The target was the C-terminal winged-helix domain of an Mcm6 protein from Strongyloidea nematodes, and the binder was a nanobody.

Target sequence: MIDPSKLKITFEKYKRLADMLVLHMRSDEEGVDEEEYEGVRQDSLIDWYLEMIEGDLESEEDLNIQRTICQRVIRRLVTEDHVLIEMDSDEKNPLLCVHPNYVVTDQ

Starting nanobody: EVQLVESGGGLVQTGGSLRLSCTASGSISIFLLMGWYRQVPGTQYELVAGITRGGNTKYEDSVKGRFTISRDNAKNTLYLQMNSLKPEDTGMYYCAGFRPRRPPISWGQGTQVTVSS

Backbone model:
């Protein structure tokens, strides 16, 4: 059971994580022909992130905390910031894409 | 540039049905996501239904069970079957297509749906 206080992050950390996810998704788009790109499942995106930070994780508790934080960031990117689009109704593992009008500014 | 043209709107009584069509001037396989949006005067656009190239669908809660979205890549056409229509469904309906790396979003000009009591 994760202590809710361990899930709080600053806006700066939120923005860094969000940018990592979006840039990865944009790179994934460019890695295939446009007509073959189908989006990214949420679990696959989270697994990629956890692999990227694997060297910083010290315990199974750290892993679960970081997974939960990533899930919350993705939800915010979908519901509040409208950076990501949920393309189906799979409540547990939605299919995601980056909004076509979104531009990552600071590269 | 793929053009999108909606048709099939009209005036219908409460409980009636309409089928909207959105015909593209080229292949719709270029769109990762296509959708129907609607706007009533004085409101923002709202997503009614969406469908991915792979056939995954999403519906706005108020239309679930009544509306069905489909796409026919061979005919380059997107459909919205609207059953059990309510006055609240009245609005201008737009077809839109999303390409993952290609802003802006492609939009049609709209087709009016009016549901009378």
């Amino acid at each position: 059971m994760i202590d809710p206080s361990k899930l709080k992050i600053t806006f700066e950390k939120y923005k860094r994580l969000a940018d990592m996810l979006v840039l990865h998704m944009r790179s994934d788009e460019e890695g295939v022909d446009e007509e073959e790109y189908e989006g990214v499942r949420q679990d696959s995106l989270i697994d990629w992130y956890l692999e990227m930070i694997e060297g910083d994780l010290e315990s199974e508790e750290d892993l679960n905390i970081q997974r939960t934080i990533c899930q919350r960031v993705i939800r915010r990117l979908v519901t509040e910031d409208h950076v990501l689009i949920e393309m189906d109704s799979d409540e547990k593992n939605p299919l995601l894409c980056v909004h076509p009008n979104y531009v990552v500014t600071d590269q | 540039e793929v053009q999108l043209v909606e048709s099939g709107g009209g005036l219908v009584q409460t409980g009636g049905s309409l089928r909207l069509s959105c015909t593209a001037s080229g292949s719709i396989s270029i769109f990762l996501l296509m959708g129907w949006y609607r706007q009533v005067p004085g409101t923002q656009y709202e997503l009614v239904a969406g469908i991915t190239r792979g056939g995954n669908t999403k519906y706005e809660d108020s239309v679930k069970g009544r509306f069905t979205i489909s796409r026919d890549n061979a005919k380059n056409t997107l459909y919205l079957q609207m059953n059990s229509l309510k006055p609240e469904d009245t609005g201008m309906y737009y077809c839109a297509g999303f390409r993952p790396r290609r802003p802006p979003i492609s939009w049609g000009q709209g087709t009016q749906v009016t549901v009378s009591s």

The site on the target combined an acidic stretch of helix and loop from Glu29 to Glu38, a strand and loop from Ile85 to Ser89, and the segment from Cys97 to Asn101. Numbering runs sequentially along each chain and follows no antibody scheme. All structures and effects on binding were computed, not measured, and may be mistaken.

## Variant 1: position 98

The first edit changed phenylalanine 98 to tryptophan in the binder's CDR3, where Phe98 rested against target Ile85 and Pro100. Predicted affinity fell sharply, and no reliable pose emerged. The larger ring may have been hard to accommodate.

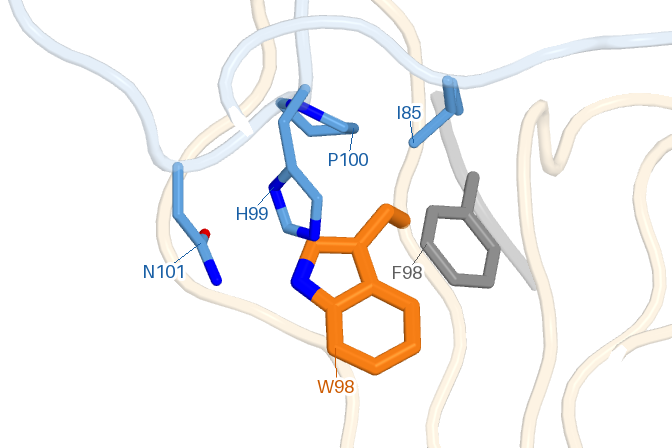
Phenylalanine 98 (gray) to tryptophan (orange), with target Ile85, His99, Pro100 and Asn101 in blue. Here and below, any dashes link polar atoms that lie close in one sampled model; the description keeps to bonds found in a majority of the models.

## Variant 2: positions 103 and 105

Two CDR3 edits took proline 103 to aspartate and isoleucine 105 to leucine. Both old residues touched target Pro100, and Pro103 also met target Asn101. The modelled interaction got weaker. Leu105 kept its contact, while Asp103 only grazed Asn101, so lost proline packing is a plausible, though unisolated, cause.

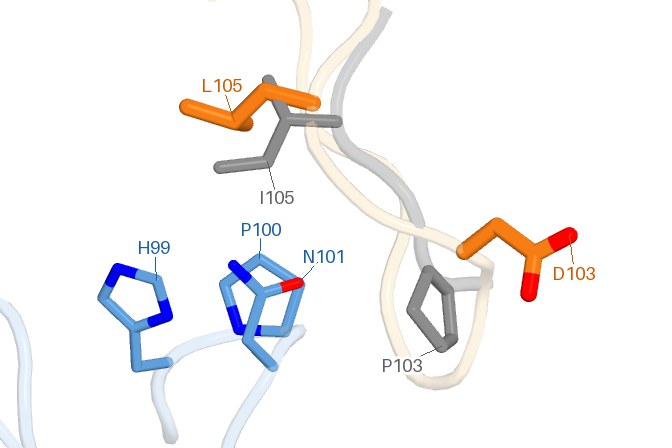
Proline 103 to aspartate and isoleucine 105 to leucine, beside target His99, Pro100 and Asn101.

## Variant 3: position 99

Changing arginine 99 to tyrosine replaced a CDR3 residue that lay against target Glu34 and formed a salt bridge with it. The variant was far inferior by the score and could not be placed with confidence. Tyrosine is neutral, so the missing charge pair probably mattered.

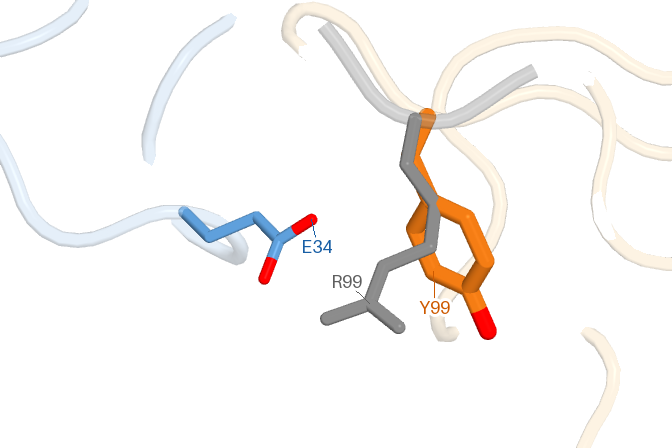
Arginine 99 to tyrosine, near target Glu34.

## Variant 4: positions 32 and 99

This variant combined leucine 32 to tryptophan with arginine 99 to asparagine. Leu32, in CDR1, nestled among target Tyr37, Glu38, Met87 and Cys97, while Arg99 paired with target Glu34. Predicted affinity decreased greatly, leaving the pose uncertain. Crowding at 32, lost charge at 99, or both could account for it.

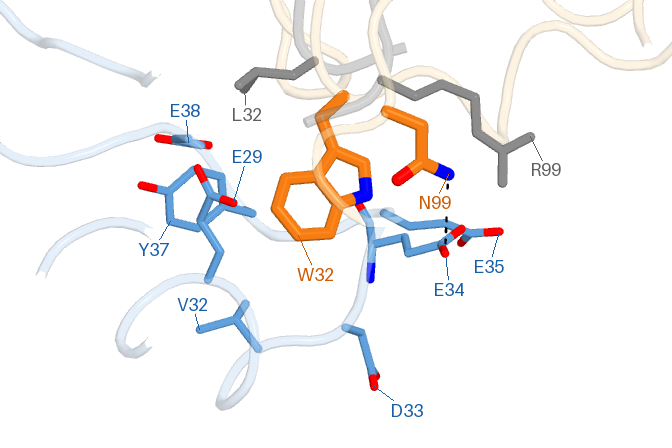
Leucine 32 to tryptophan and arginine 99 to asparagine, with target residues including Glu34, Tyr37 and Glu38.

## Variant 5: position 30

In CDR1, isoleucine 30 to leucine altered a residue that only brushed target Glu34 and Glu35. Predicted affinity was essentially unchanged, and the starting design remained the running best. Leu30 settled against Glu35, but binder Pro100 lost its packing with target Glu34, perhaps cancelling any gain.

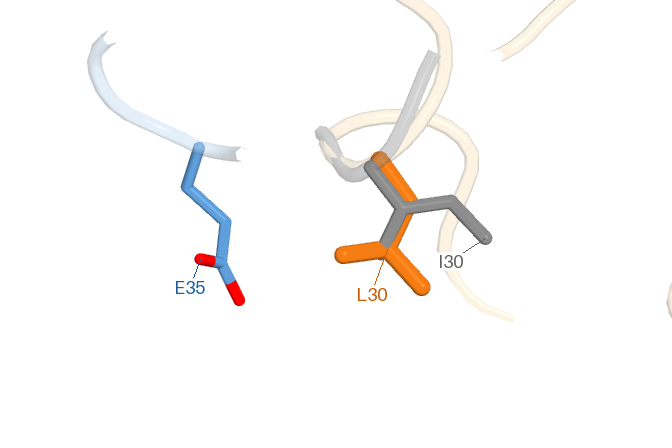
Isoleucine 30 to leucine, next to target Glu35.

## Variant 6: positions 58 and 101

The edits were lysine 58 to tyrosine in CDR2 and arginine 101 to asparagine in CDR3. Lys58 formed a salt bridge with target Glu86, hydrogen-bonded to its backbone and touched Asp88; Arg101 lay along target Glu29 and Glu30. The modelled interaction got much weaker, with no dependable pose. Each edit removed a positive charge facing acidic residues, so either may have contributed.

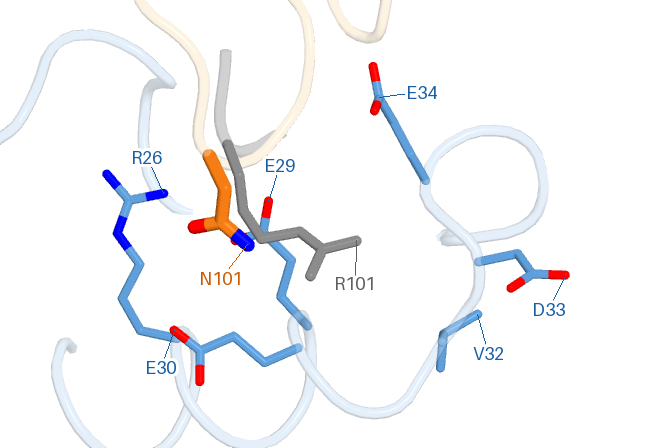
Arginine 101 to asparagine, with target residues including Glu29, Glu30 and Glu34.

## Variant 7: positions 102 and 105

In CDR3, arginine 102 to tyrosine came with isoleucine 105 to serine. Arg102 made a salt bridge to target Glu34, and Ile105 covered target Pro100. Predicted affinity fell. Tyr102 touched Glu34 without pairing charges, Ser105 had no stable contact, and binder Arg101 lost its packing on target Glu29 and Glu30. Both electrostatic and nonpolar losses probably played a part.

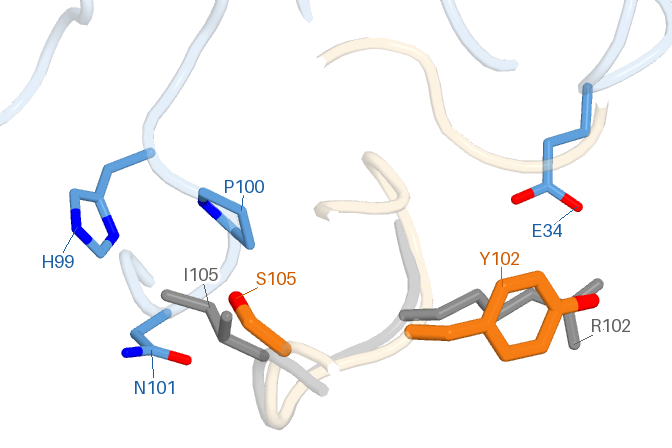
Arginine 102 to tyrosine and isoleucine 105 to serine, near target Glu34, His99, Pro100 and Asn101.

## Variant 8: position 53

The edit was arginine 53 to asparagine in CDR2. Arg53 hydrogen-bonded to the backbone of target Glu34, Glu35 and Tyr37, and leaned on Glu35. By the score, this variant was inferior to the running best. Asn53 scarcely reached Glu35, suggesting that it was too short to supply those hydrogen bonds.

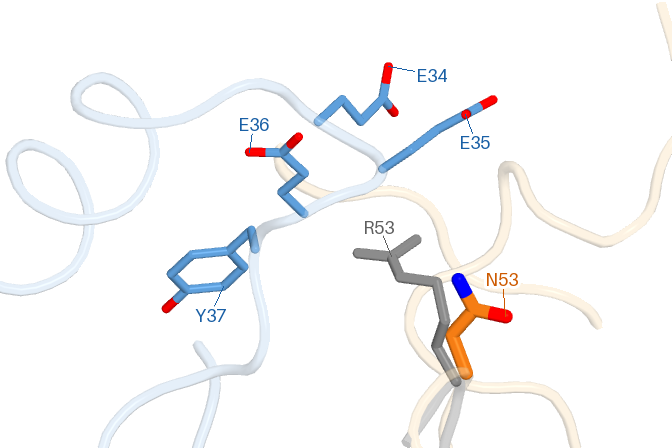
Arginine 53 to asparagine, beside target Glu34, Glu35, Glu36 and Tyr37.

## Variant 9: positions 33 and 104

Leucine 33 to lysine in CDR1 was paired with proline 104 to methionine in CDR3. Leu33 contacted target Met87, whereas Pro104 just skimmed target Asn101. A large decrease in predicted affinity followed, and the pose was unresolved. Placing a charge against nonpolar methionine may have been costly, although the edits were not separated.

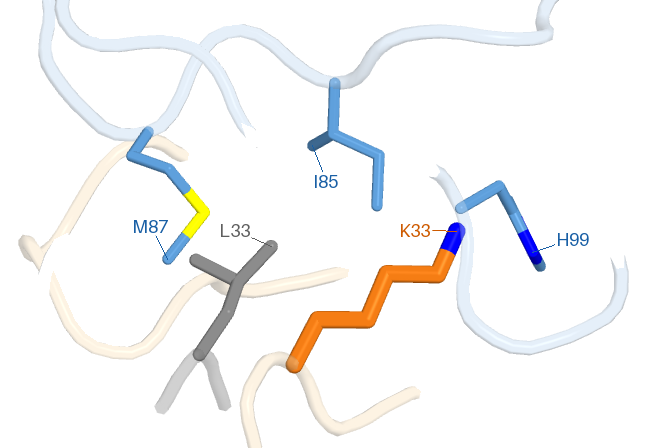
Leucine 33 to lysine, with target Ile85, Met87 and His99.

## Variant 10: positions 99 and 100

Adjacent CDR3 edits took arginine 99 to lysine and proline 100 to aspartate. Arg99 paired with target Glu34, and binder Pro100 sat against target Glu29, Glu34 and Tyr37. Predicted affinity fell steeply, without a trustworthy pose. Lysine preserved the charge, so suspicion falls more on aspartate, which could repel the glutamates and loosen the loop, but neither edit was tested alone.

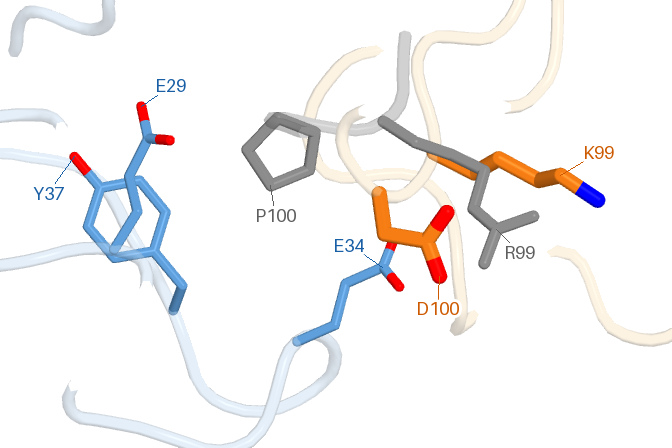
Arginine 99 to lysine and proline 100 to aspartate, laid onto the earlier design's pose near target Glu29, Glu34 and Tyr37.

## Variant 11: position 58

A single edit, lysine 58 to phenylalanine, replaced the salt-bridge partner of target Glu86. The modelled interaction became far weaker, and no clear placement was found. Phenylalanine offers neither charge nor a side-chain hydrogen bond; in keeping with variant 6, an aromatic ring seemed a poor substitute here.

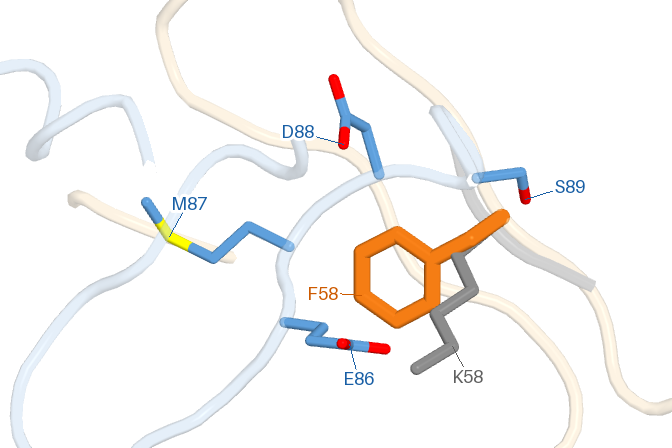
Lysine 58 to phenylalanine, overlaid on the earlier design's pose beside target Glu86, Met87, Asp88 and Ser89.

## Variant 12: position 29

Serine 29 to tyrosine enlarged a CDR1 residue in glancing contact with target Glu35. Predicted affinity stayed about level, and the edit was not kept. Tyr29 likewise hardly met Glu35, suggesting a position at the fringe of the interface.

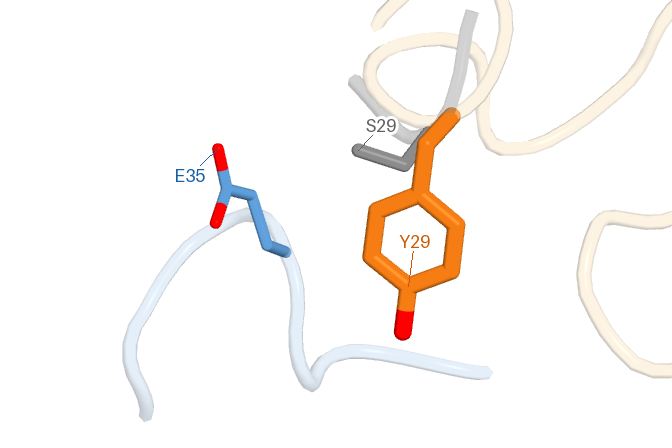
Serine 29 to tyrosine, near target Glu35.

## Variant 13: position 105

Isoleucine 105 to arginine changed a CDR3 side chain resting on target Pro100. This variant was far inferior by the score and had no convincing pose. Although much of the site was acidic, the proline ring apparently favored a nonpolar neighbor over a positive charge.

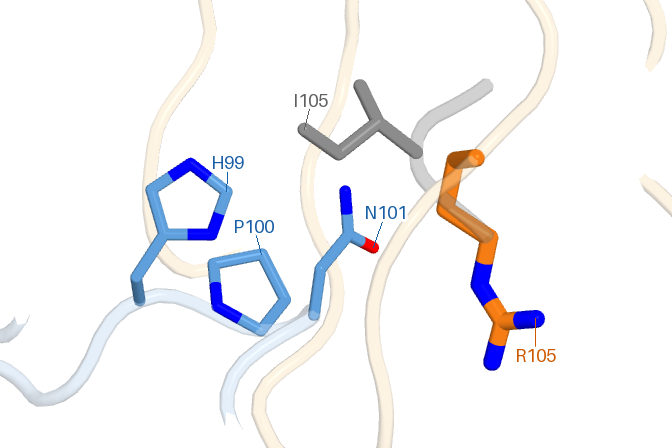
Isoleucine 105 to arginine, placed on the earlier design's pose with target His99, Pro100 and Asn101.

## Variant 14: positions 30 and 33

Two CDR1 edits took isoleucine 30 to valine and leucine 33 to isoleucine. Ile30 lightly touched target Glu34 and Glu35, and Leu33 met target Met87. Predicted affinity decreased sharply. With no reliable pose, contacts could not explain so large an effect from such conservative edits.

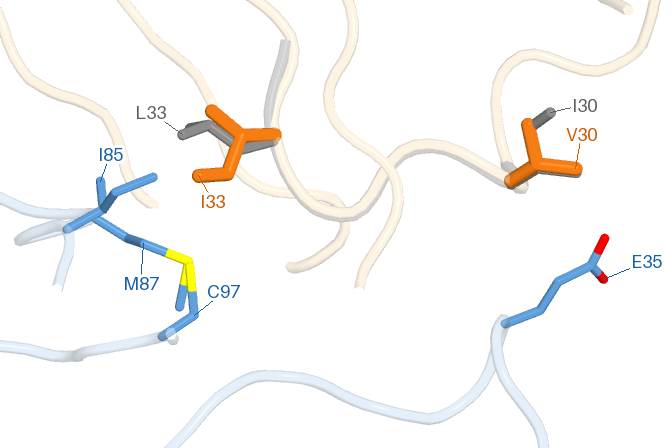
Isoleucine 30 to valine and leucine 33 to isoleucine, with target Glu35, Ile85, Met87 and Cys97.

## Variant 15: position 104

Proline 104 to tyrosine changed a CDR3 residue that just skimmed target Asn101. Predicted affinity rose, and this variant became the running best. Tyr104 itself only brushed target Pro100 and Asn101, but the backbone of binder Arg101 gained a hydrogen bond to target Glu29. The benefit may have been indirect, with the replacement of rigid proline by tyrosine letting the loop settle differently.

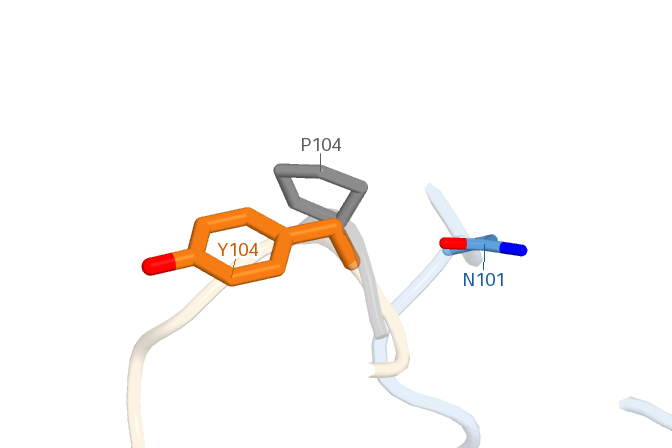
Proline 104 to tyrosine, beside target Asn101.

## Variant 16: positions 98 and 101

With Tyr104 retained, the edits were phenylalanine 98 to tryptophan and arginine 101 to lysine. Phe98 now touched target Ile85, Cys97 and Pro100; Arg101 touched target Glu29, Glu30 and Glu34. The modelled interaction got weaker than that of the running best.

Trp98 exchanged Ile85 for Glu29. Lys101 kept the backbone bond to Glu29, left Glu34 and hydrogen-bonded to the backbone of target Val32. Binder Leu32 lost target Cys97, and binder Pro100 lost target Glu29. Together with variant 1, this suggests that the bulky tryptophan disturbed nearby packing.

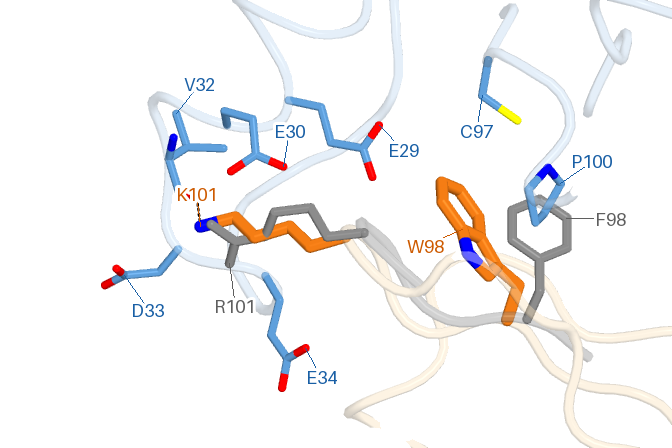
Phenylalanine 98 to tryptophan and arginine 101 to lysine, with target residues including Glu29, Val32, Cys97 and Pro100.

## Variant 17: positions 33 and 101

Leucine 33 to phenylalanine accompanied arginine 101 to lysine. Leu33 lay against target Met87, and Arg101 against target Glu29, Glu30 and Glu34. Predicted affinity increased, and both edits joined Tyr104 in the running best.

Phe33 kept the Met87 contact, and Lys101 again bonded to the backbone of target Val32. Binder Lys58 traded its hydrogen bond to the backbone of target Glu86 for packing against that residue. Aromatic rings often pair well with methionine, and the Val32 bond may also have helped, but neither edit was isolated.

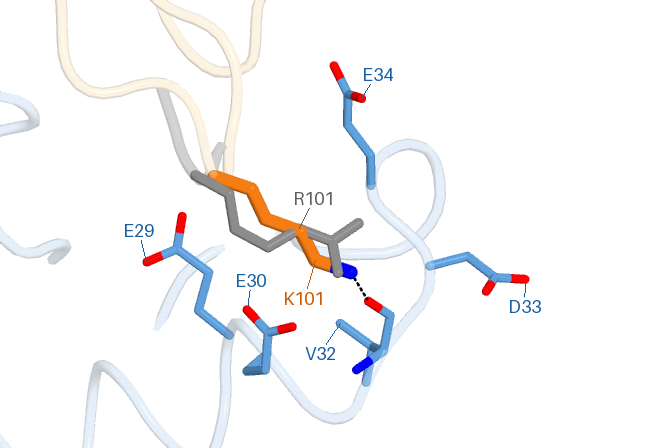
Arginine 101 to lysine, beside target Glu29, Glu30, Val32, Asp33 and Glu34.

## Variant 18: positions 104 and 105

This variant took tyrosine 104 to proline and isoleucine 105 to glutamate. Tyr104 grazed target Pro100 and Asn101, and Ile105 rested on that same proline. Predicted affinity fell far below the running best, with no credible pose. The reversion undid an earlier gain, and glutamate put a charge at a nonpolar contact, so both probably contributed.

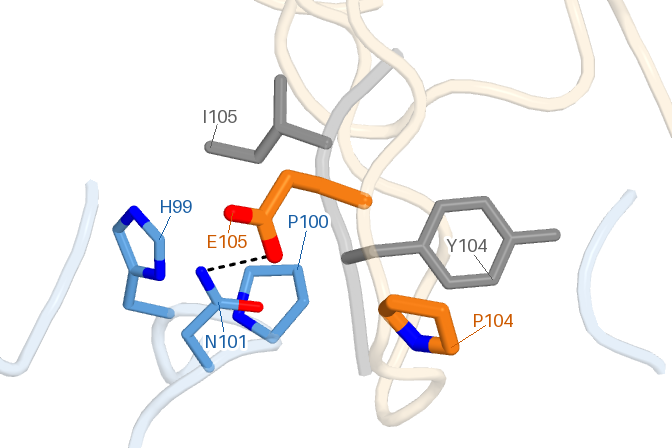
Tyrosine 104 to proline and isoleucine 105 to glutamate, near target His99, Pro100 and Asn101.

## The resulting design

The overall best was variant 17, carrying leucine 33 to phenylalanine, arginine 101 to lysine and proline 104 to tyrosine. It was far superior to the start by the score, and its interface was predicted with confidence.

Final sequence: EVQLVESGGGLVQTGGSLRLSCTASGSISIFLFMGWYRQVPGTQYELVAGITRGGNTKYEDSVKGRFTISRDNAKNTLYLQMNSLKPEDTGMYYCAGFRPKRPYISWGQGTQVTVSS

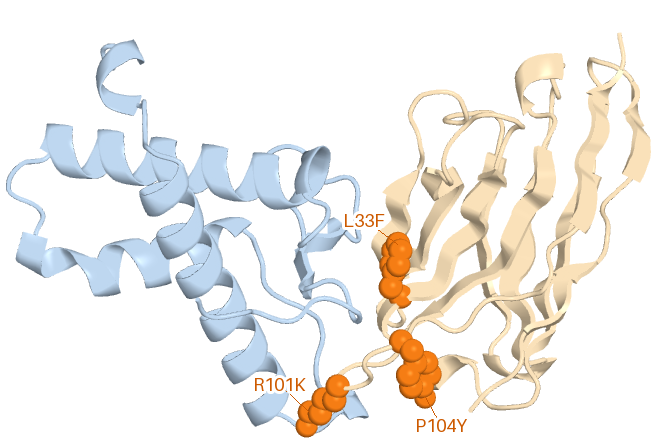
The final complex, with the target pale blue, the binder pale orange and side chains that differ from the start as orange spheres.

The predictions favored a binder with long, positive side chains facing the target's acidic patches: Arg99 and Arg102 at Glu34, Lys58 at Glu86, Lys101 beside Glu29 and Glu30, and Arg53 reaching the backbone of Glu34 and Tyr37. They also favored closely fitted nonpolar contacts, with binder Leu32 and Phe33 on target Met87, binder Phe98 and Ile105 on target Pro100, and the binder's own Pro100 against target Tyr37. Tyrosine was preferred to proline at 104, possibly through loop shape, while the edits tried singly at 29 and 30 made little difference.

The clearest choices to avoid, by these predictions, were tryptophan at 98, a charge at 105, and neutral replacements at 53, 58 and 99. Lysine or isoleucine at 33, tryptophan at 32 and aspartate at 100 or 103 also looked unfavorable, although that evidence came only from paired edits.